Interviewer: The target is a carboxypeptidase regulatory-like domain-containing protein from Pseudomonadota: MRFPHVSALAGLVTLCAAGMAEAHYPICECHMVEGDTVQCTGGFSDGSKAPGVVLDVIAYDEQVLVKGRLGPDSTLSFPRPAQDFYVLFDAGPGHTVEIEHTAIK

The starting binder is a nanobody: QVQLQESGGGLVQAGGSLRLSCAASGNIENIFRMGWYRQAPGKERELVAGITRRGYTNYADSVKGRFTISRDNAKNTVYLQMNSLKPEDTAVYYCAVRSRGSTGNRGSERYWGQGTQVTVSS

Computed backbone of the complex, before any changes:
Amino acid sequence: MRFPHVSALAGLVTLCAAGMAEAHYPICECHMVEGDTVQCTGGFSDGSKAPGVVLDVIAYDEQVLVKGRLGPDSTLSFPRPAQDFYVLFDAGPGHTVEIEHTAIK
Amino acid sequence: QVQLQESGGGLVQAGGSLRLSCAASGNIENIFRMGWYRQAPGKERELVAGITRRGYTNYADSVKGRFTISRDNAKNTVYLQMNSLKPEDTAVYYCAVRSRGSTGNRGSERYWGQGTQVTVSS
């Protein structure tokens, strides 16, 4: 008797480990659209959306240029600031993303 | 809620170097952009350098090529390496950070250190 399928235990452990390796974390992407406008889209690594989540646009001198929230489609658009800035997506403690204006194309 | 402790200021000859440090403590889970500002007597406070949590930096034109900002996110500490110092760099240097606001507040807040004197003599 050389075929103990009970050894399929290793497969089960692997599946559990794979699930843990896909830790839930915030994702935010911003890019240029027509009209010199930045469009940001927020969400999470598991594919869930982030409607209503804080999205602030902050100049490098720390002036708040846009104090915003993502819409029902998990997006927010704003005119591209002339000054250097970063975008702060804030879905809660430990769930924040910073995006530099230089990454927004 | 966030406390900032600056160190490393002092008196130095022109052409010399100093390294400033600023350690953040308290509600430090969400420290975002950290930066250094300076104010000379009779002048407005100005940004010297800033660094985001991801490590993107910016510098005032007057210090580009001479100053380097860096941070250690595990220690929530920001550094300013100041090389080729000039008498016009004489000022009080302030650390500043942006952090999430306290419980119940939306958005983020700025916190300032008490400042450290840098004096560059000829």
């Amino acid at each position: 008797m050389r075929f103990p399928h009970v050894s399929a235990l290793a497969g089960l452990v692997t599946l559990c480990a794979a699930g843990m390796a896909e830790a839930h974390y915030p994702i935010c992407e911003c890019h240029m659209v027509e009209g010199d406008t930045v469009q940001c889209t927020g969400g999470f690594s598991d594919g869930s959306k982030a409607p209503g989540v804080v999205l602030d646009v902050i100049a490098y001198d720390e002036q708040v240029l846009v104090k915003g929230r993502l819409g029902p489609d998990s997006t927010l658009s704003f005119p591209r600031p002339a000054q250097d800035f970063y975008v702060l997506f804030d879905a809660g403690p430990g769930h924040t993303v910073e995006i530099e204006h230089t990454a927004i194309k | 809620q966030v406390q900032l402790q600056e160190s490393g200021g002092g008196l130095v000859q022109a052409g010399g170097s100093l390294r400033l440090s600023c350690a953040a403590s308290g509600n430090i889970e969400n420290i975002f952009r950290m930066g250094w500002y300076r104010q000379a007597p009779g002048k407005e406070r100005e940004l010297v350098a800033g660094i985001t949590r991801r490590g993107y930096t910016n510098y005032a034109d007057s210090v580009k090529g001479r100053f380097t900002i860096s941070r250690d996110n595990a220690k929530n500490t920001v550094y300013l390496q100041m090389n080729s110092l000039k008498p016009e760099d004489t000022a009080v240097y302030y650390c500043a950070v942006r952090s999430r606001g306290s419980t119940g507040n939306r958005g983020s807040e700025r916190y300032w250190g008490q400042g450290t004197q840098v004096t560059v003599s000829s």

Numbering each chain sequentially, how does it sit?

Designer: Structures and binding changes alike are computed for each variant, not measured. The binder's three CDR loops lie across the target's strands and adjoining loops. Binder R33 and R98 form salt bridges with target E62, and binder R100 with target D90. Binder F32 rests on target L88, while CDR2 meets target Y60, E98 and E100. This design is our incumbent, the best so far, against which each mutant is compared.

Interviewer: In CDR3, binder R98 touches target I58 and pairs with E62; binder R110 contacts target D61 and E62. Assume R98S+R110V is introduced. Is binding predicted to drop?

Designer: Yes, it is, and no reliable pose emerges. Removing two positive charges beside an acidic loop is the likely cause.

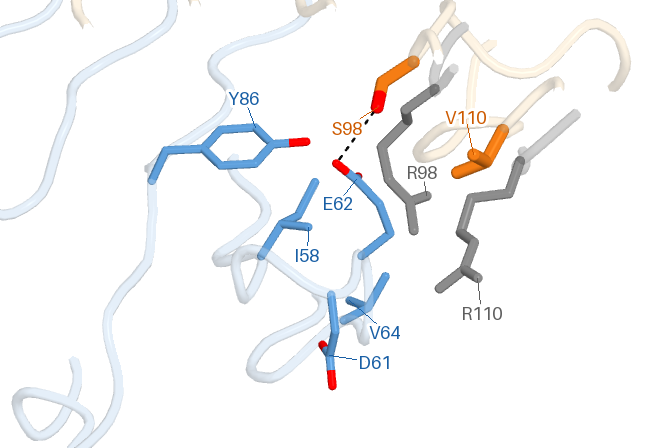
R98S+R110V near target I58, D61 and E62, with old side chains gray, new ones orange and target residues blue. In every panel, a dashed line is a polar contact in that particular model; the description keeps to bonds found in a majority of the models.

Interviewer: Binder T52 and R53, in CDR2, hydrogen-bond to target E100 and T96 respectively, and binder R110 to target D61's backbone. How does T52E+R53K+R110K look for binding?

Designer: Very poor: predicted binding deteriorates sharply. The binder's placement becomes uncertain. The new glutamate may repel target E100, though that swap isn't isolated.

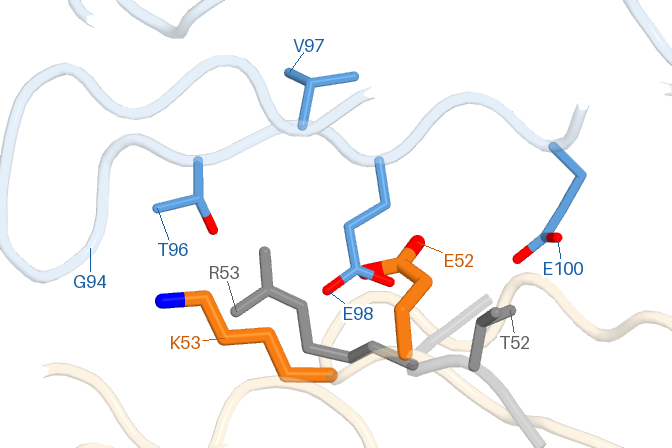
T52E+R53K beside target T96, E98 and E100.

Interviewer: R98I+R110Q replaces the arginines contacting target I58, D61 and E62. Does this mutant bind less or more avidly than the incumbent?

Designer: Far less avidly, by prediction, with no dependable pose. Neither replacement can form a salt bridge, which probably leaves the acidic loop poorly matched.

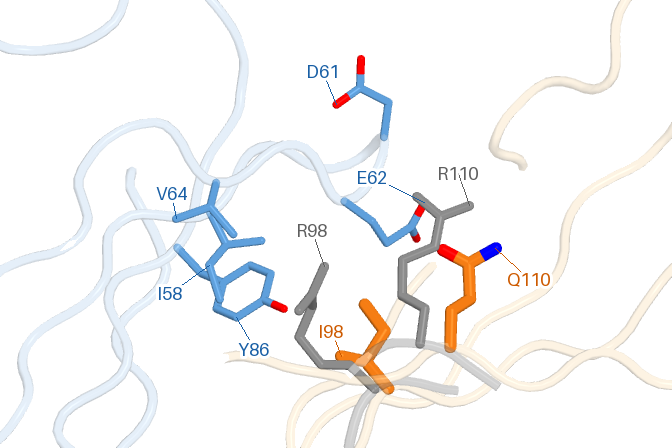
R98I+R110Q with target I58, D61 and E62.

Interviewer: Binder N58, in CDR2, lies against target Y60, and binder R98 holds target E62. Does N58W+R98T damage the interface?

Designer: Yes, predicted binding suffers badly. The new contacts can't be trusted. Losing the arginine's salt bridge may be enough, though bulky tryptophan could contribute.

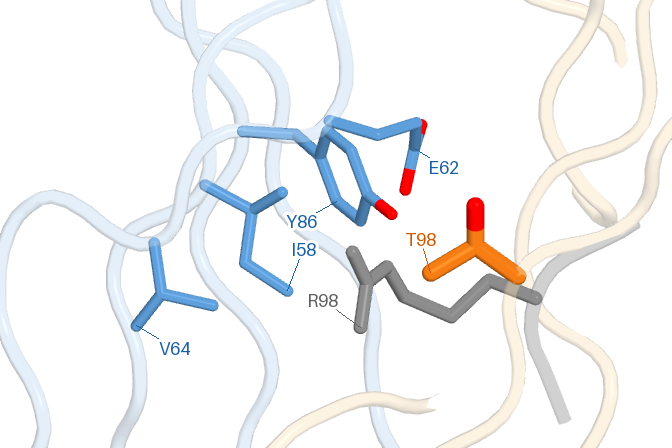
R98T laid onto the earlier design's pose, near target I58, E62 and Y86.

Interviewer: Binder R53 touches target T96 and E98. In CDR3, binder R100 pairs with target D90 and lies along G92 and P93. What is the expected outcome of R53G+R100K?

Designer: Probably unchanged binding, so the incumbent stays. Lysine keeps the salt bridge, and the backbones of binder G53 and R54 hydrogen-bond to target E98, perhaps offsetting the lost contacts.

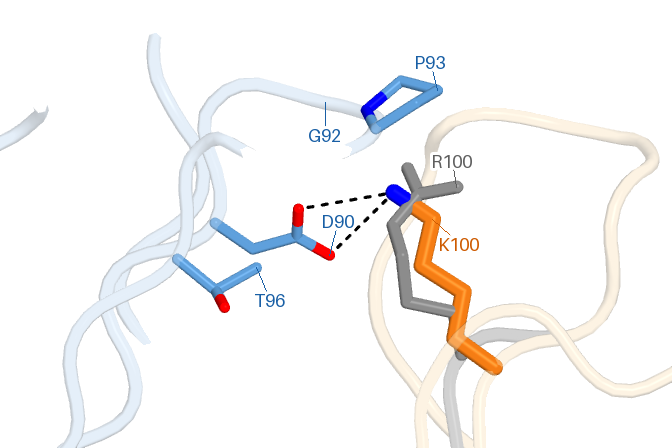
R100K beside target D90, G92 and P93.

Interviewer: Binder F32, in CDR1, covers target L88, T96 and E98, sharing the last two with binder R53. Consider F32Y+R53K. Does it raise, lower or preserve binding?

Designer: It lowers predicted binding and leaves the pose unsettled. Tyrosine's added hydroxyl may fit poorly, but there are no reliable contacts to apportion blame.

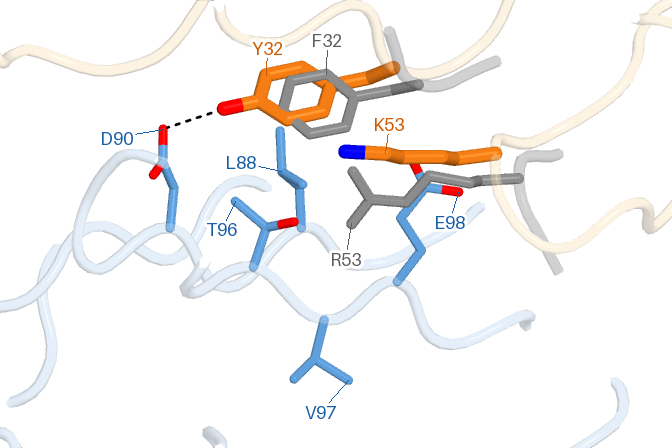
F32Y+R53K near target L88, T96 and E98.

Interviewer: Assume F32I+R53S puts smaller side chains over that same patch, target L88, T96 and E98. Is binding predicted to drop?

Designer: Yes, steeply, and no clear arrangement is found. Shrinking both may remove more packing than this particular incumbent can spare.

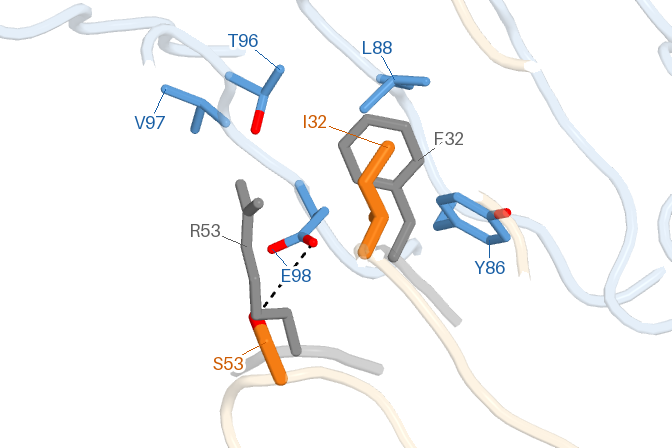
F32I+R53S with target L88, T96 and E98.

Interviewer: Binder N58 touches target Y60, while binder G107, in CDR3, only grazes target D56 and K67. How does N58H+G107R look?

Designer: Promising: predicted binding improves, and this becomes the incumbent. Histidine stays against target Y60. The arginine forms a salt bridge with target D56, lies against V54 and K67, and hydrogen-bonds to G68's backbone. That new foothold plausibly outweighs the nearby positive charge of target R69.

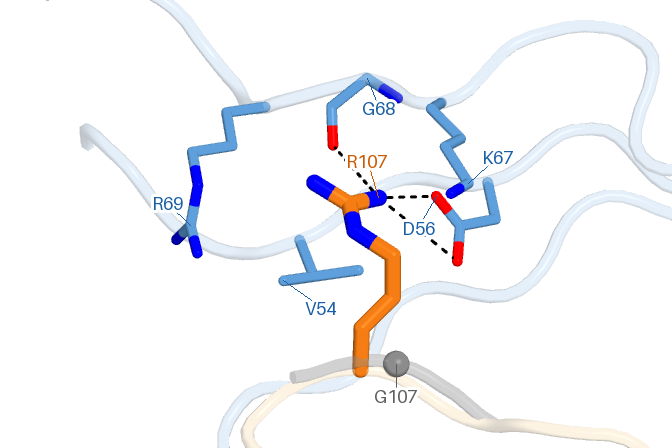
G107R among target V54, D56, K67, G68 and R69.

Interviewer: Binder F32 covers target L88, T96 and E98; binder T52 hydrogen-bonds to target E100; binder R110 contacts target D61 and E62. Does F32I+T52S+R110L bind less or more avidly?

Designer: Far more avidly, by prediction, and all three swaps carry forward. Isoleucine keeps target L88 and E98, serine loses the hydrogen bond, and leucine rests on target E62. Binder R33 leaves target E62 for salt bridges with both E98 and E100, and binder framework Y37 meets target D61. The smaller residues may make room for that arginine to move. F32I also belongs to an earlier losing mutant, so context seems to matter.

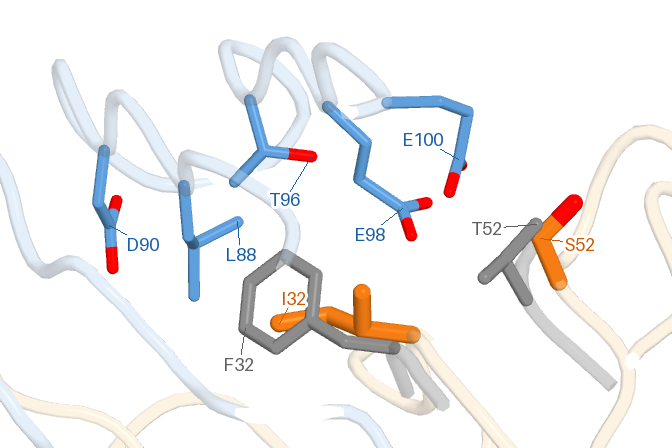
F32I+T52S near target L88, E98 and E100.

Interviewer: Binder S52 skims target E98 and E100, binder H58 now hydrogen-bonds to target Y60's backbone, and binder R107 grips the patch around target D56. Does S52T+H58N+R107A damage the interface?

Designer: Yes, modelled binding suffers greatly. Alanine merely brushes target K67, asparagine lacks the hydrogen bond, and threonine adds little. Binder R33 also loses its bridge to target E98. The lost foothold at target D56 is a likely contributor, though not separable from the rest.

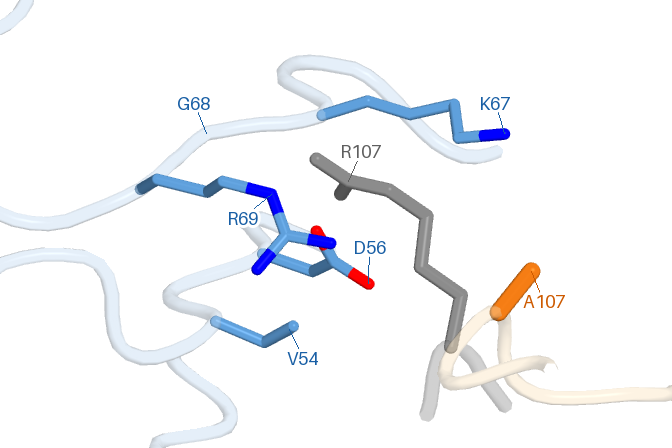
R107A beside target V54, D56 and K67.

Interviewer: Binder R53 now scarcely reaches target E98, and binder S102 and T103, in CDR3, make no lasting contact. What is the expected outcome of R53S+S102Y+T103S?

Designer: Improved binding is predicted, making this the incumbent. Binder S53 hydrogen-bonds to target E98 through both backbone and side chain, although binder H58 loses its hydrogen bond. The CDR3 pair still doesn't engage, so a short hydroxyl suiting the carboxylate is the likeliest explanation, if unproven.

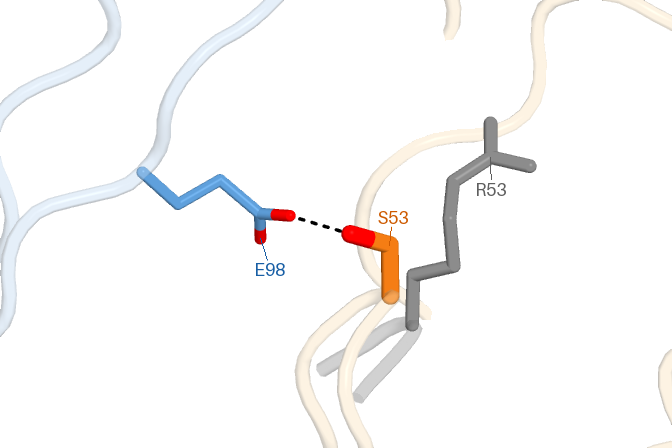
R53S next to target E98.

Interviewer: Binder N30, in CDR1, grazes target P93; binder R100 contacts target D90, G92, P93 and T96. Consider N30M+R100K. Does it raise, lower or preserve binding?

Designer: It preserves predicted binding and isn't kept. Methionine picks up target T96 as lysine gives it up, and the bridge to target D90 survives. Either positive side chain seems adequate there.

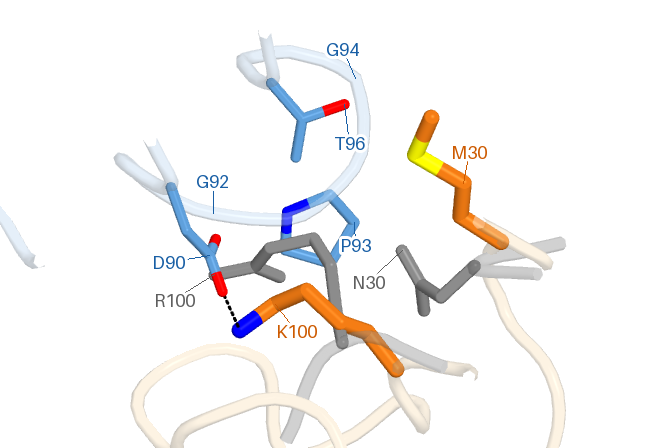
N30M+R100K with target D90, P93 and T96.

Interviewer: Binder Y56, in CDR2, rests on target Y60 and E100. Binder N30 and CDR3's R106 only skim the area around target P93. Assume N30A+Y56T+R106M is introduced. Is binding predicted to drop?

Designer: No, it's predicted to stay level, and the incumbent remains. Threonine retains target E100, while alanine and methionine make little or no contact. The ring's packing against target Y60 appears dispensable.

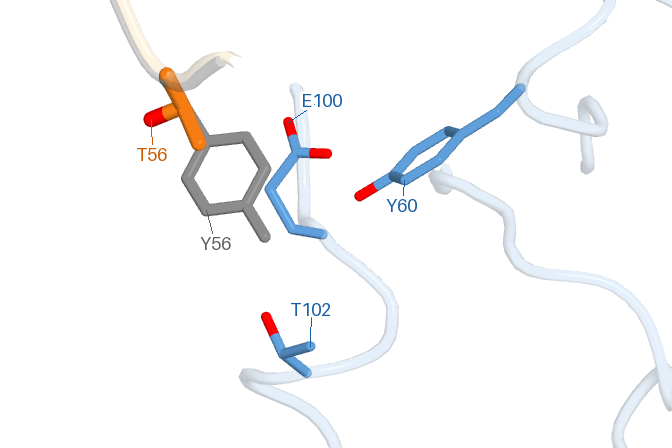
Y56T near target Y60 and E100.

Interviewer: In CDR3, binder S99 has no stable partner, binder N105's backbone hydrogen-bonds to target R69, and binder R106 brushes target V54 and D90. How does S99A+N105D+R106S look?

Designer: Unremarkable, with predicted binding unchanged, so it isn't adopted. The hydrogen bond disappears, alanine stays uninvolved, and serine touches only lightly. These positions seem peripheral.

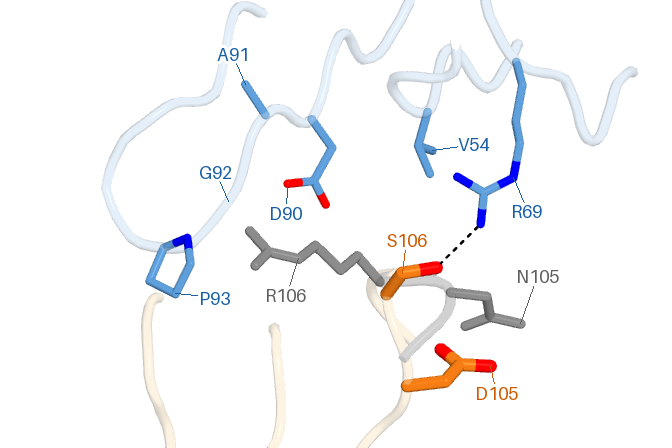
N105D+R106S beside target V54, R69 and D90.

Interviewer: Binder I32 touches target L88 and E98; binder R98 bonds to target E62 and Y86; binder S108, in CDR3, grazes target D56, I58 and L88. Does I32L+R98F+S108D bind less or more avidly?

Designer: Less avidly, by prediction. Phenylalanine lies against target I58 and E62 but cannot supply arginine's polar bonds. Aspartate sits near the like charge of target D56, and binder L32 and S53 lose contacts with target E98. Any of these could contribute.

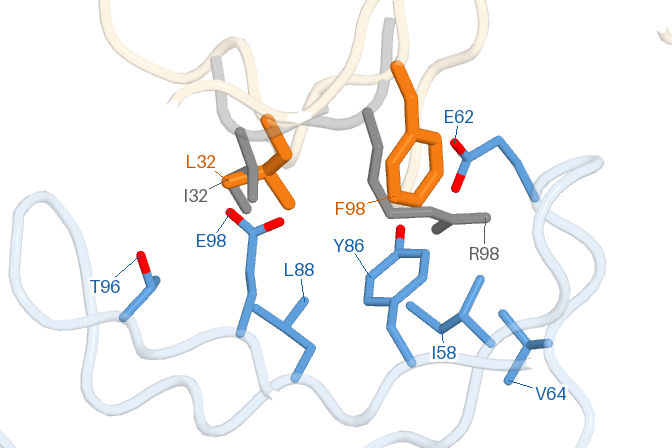
I32L+R98F with target I58, E62, Y86, L88 and E98.

Interviewer: In CDR2, binder R54 hardly reaches target E98 and binder T57 has no regular contact. Binder R106 skims the area around target D90. Does R54T+T57A+R106S damage the interface?

Designer: No, binding is expected to hold, and the incumbent stands. None of the replacements engages steadily. Arginines without a close partner apparently add little, even against an acidic surface.

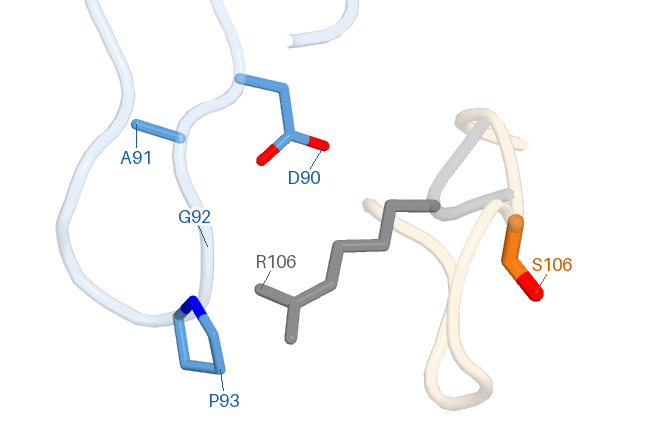
R106S near target D90, G92 and P93.

Interviewer: Binder R107 bridges to target D56 and lies on V54 and K67. Binder S108 grazes target D56, and binder L110 touches target E62. What is the expected outcome of R107Y+S108A+L110M?

Designer: Probably unchanged binding, so nothing carries forward. Tyrosine loses the salt bridge but keeps the packing and hydrogen-bonds to target R69. Alanine brushes target D90, and methionine retains target E62. This suggests that reach plus a polar bond can replace charge at binder position 107.

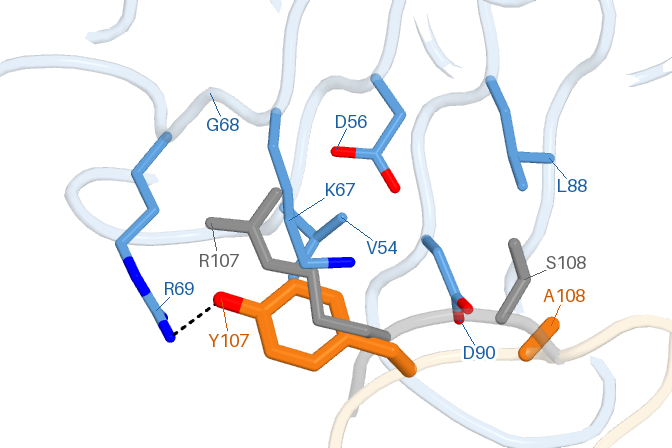
R107Y+S108A among target V54, D56, K67, R69 and D90.

Interviewer: Binder R33, in CDR1, rests on target Y86 and bridges to E98 and E100; binder R107 pairs with target D56. Consider R33Y+R107K. Does it raise, lower or preserve binding?

Designer: It lowers predicted binding drastically, leaving no trustworthy pose. Since lysine conserves its position's charge, losing the two salt bridges of binder R33 is the stronger suspect.

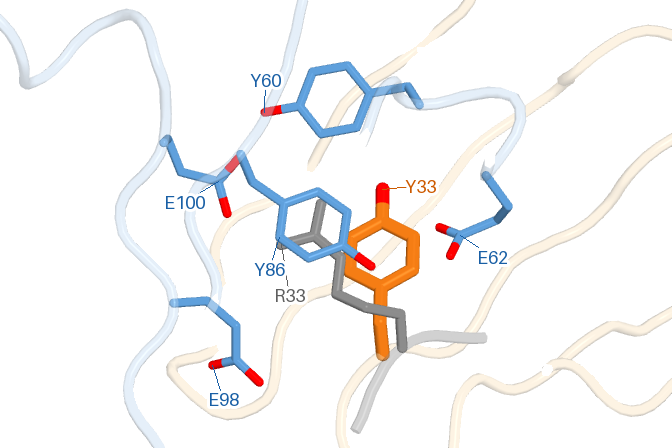
R33Y beside target Y86, E98 and E100.

Interviewer: Binder R33 holds those two glutamates, binder R54 skims target E98, and binder Y56 touches target Y60 and E100. Assume R33Y+R54P+Y56Q is introduced. Is binding predicted to drop?

Designer: Yes, by a wide margin. Tyrosine rests on target E62, with both salt bridges gone. Proline grazes target E98 and glutamine keeps E100, but binder S53 and R98 each lose a hydrogen bond. Both R33Y mutants fare badly, which implicates that swap, although proline may also distort CDR2.

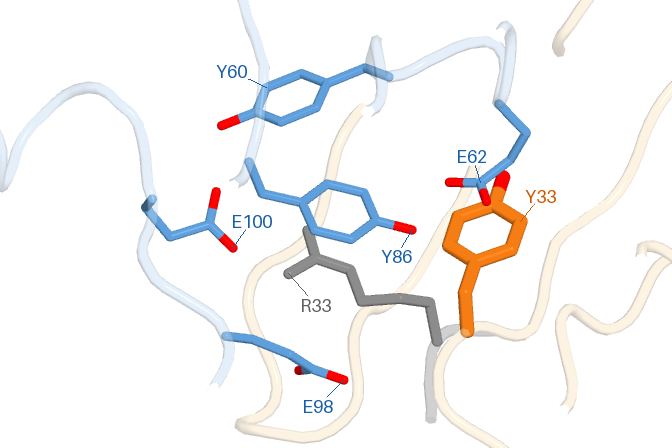
R33Y with target E62, Y86, E98 and E100.

Interviewer: Which design comes out best overall?

Designer: The incumbent carrying F32I+T52S+R53S+N58H+S102Y+T103S+G107R+R110L. It is predicted to bind far better than the start, with a confidently modelled interface.

Its sequence is: QVQLQESGGGLVQAGGSLRLSCAASGNIENIIRMGWYRQAPGKERELVAGISSRGYTHYADSVKGRFTISRDNAKNTVYLQMNSLKPEDTAVYYCAVRSRGYSGNRRSELYWGQGTQVTVSS

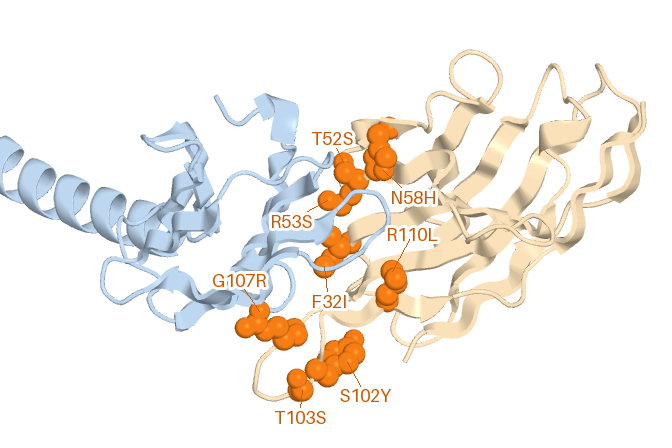
The final complex, with the target pale blue, the binder pale orange and side chains differing from the start as orange spheres.

Interviewer: What does this target want from a binder?

Designer: The predictions favor positive side chains placed directly against its acidic residues. The clearest cases are binder R33, spanning target E98 and E100, and binder R98, holding target E62. Binder position 100 accepts arginine or lysine opposite target D90. Binder position 107 does well with arginine or tyrosine, each long enough to lie on target V54 and K67 while making a polar bond.

Around those anchors, the favored binder combines isoleucine at 32 against target L88, small serines at 52 and 53 near target E98, histidine at 58 on target Y60, and leucine or methionine at 110 against target E62. These swaps come in groups, so their individual worth remains an inference.

The predictions argue against removing binder R33 or R98, cutting binder position 107 back to a tiny residue, or placing acidic side chains beside target D56 or E100.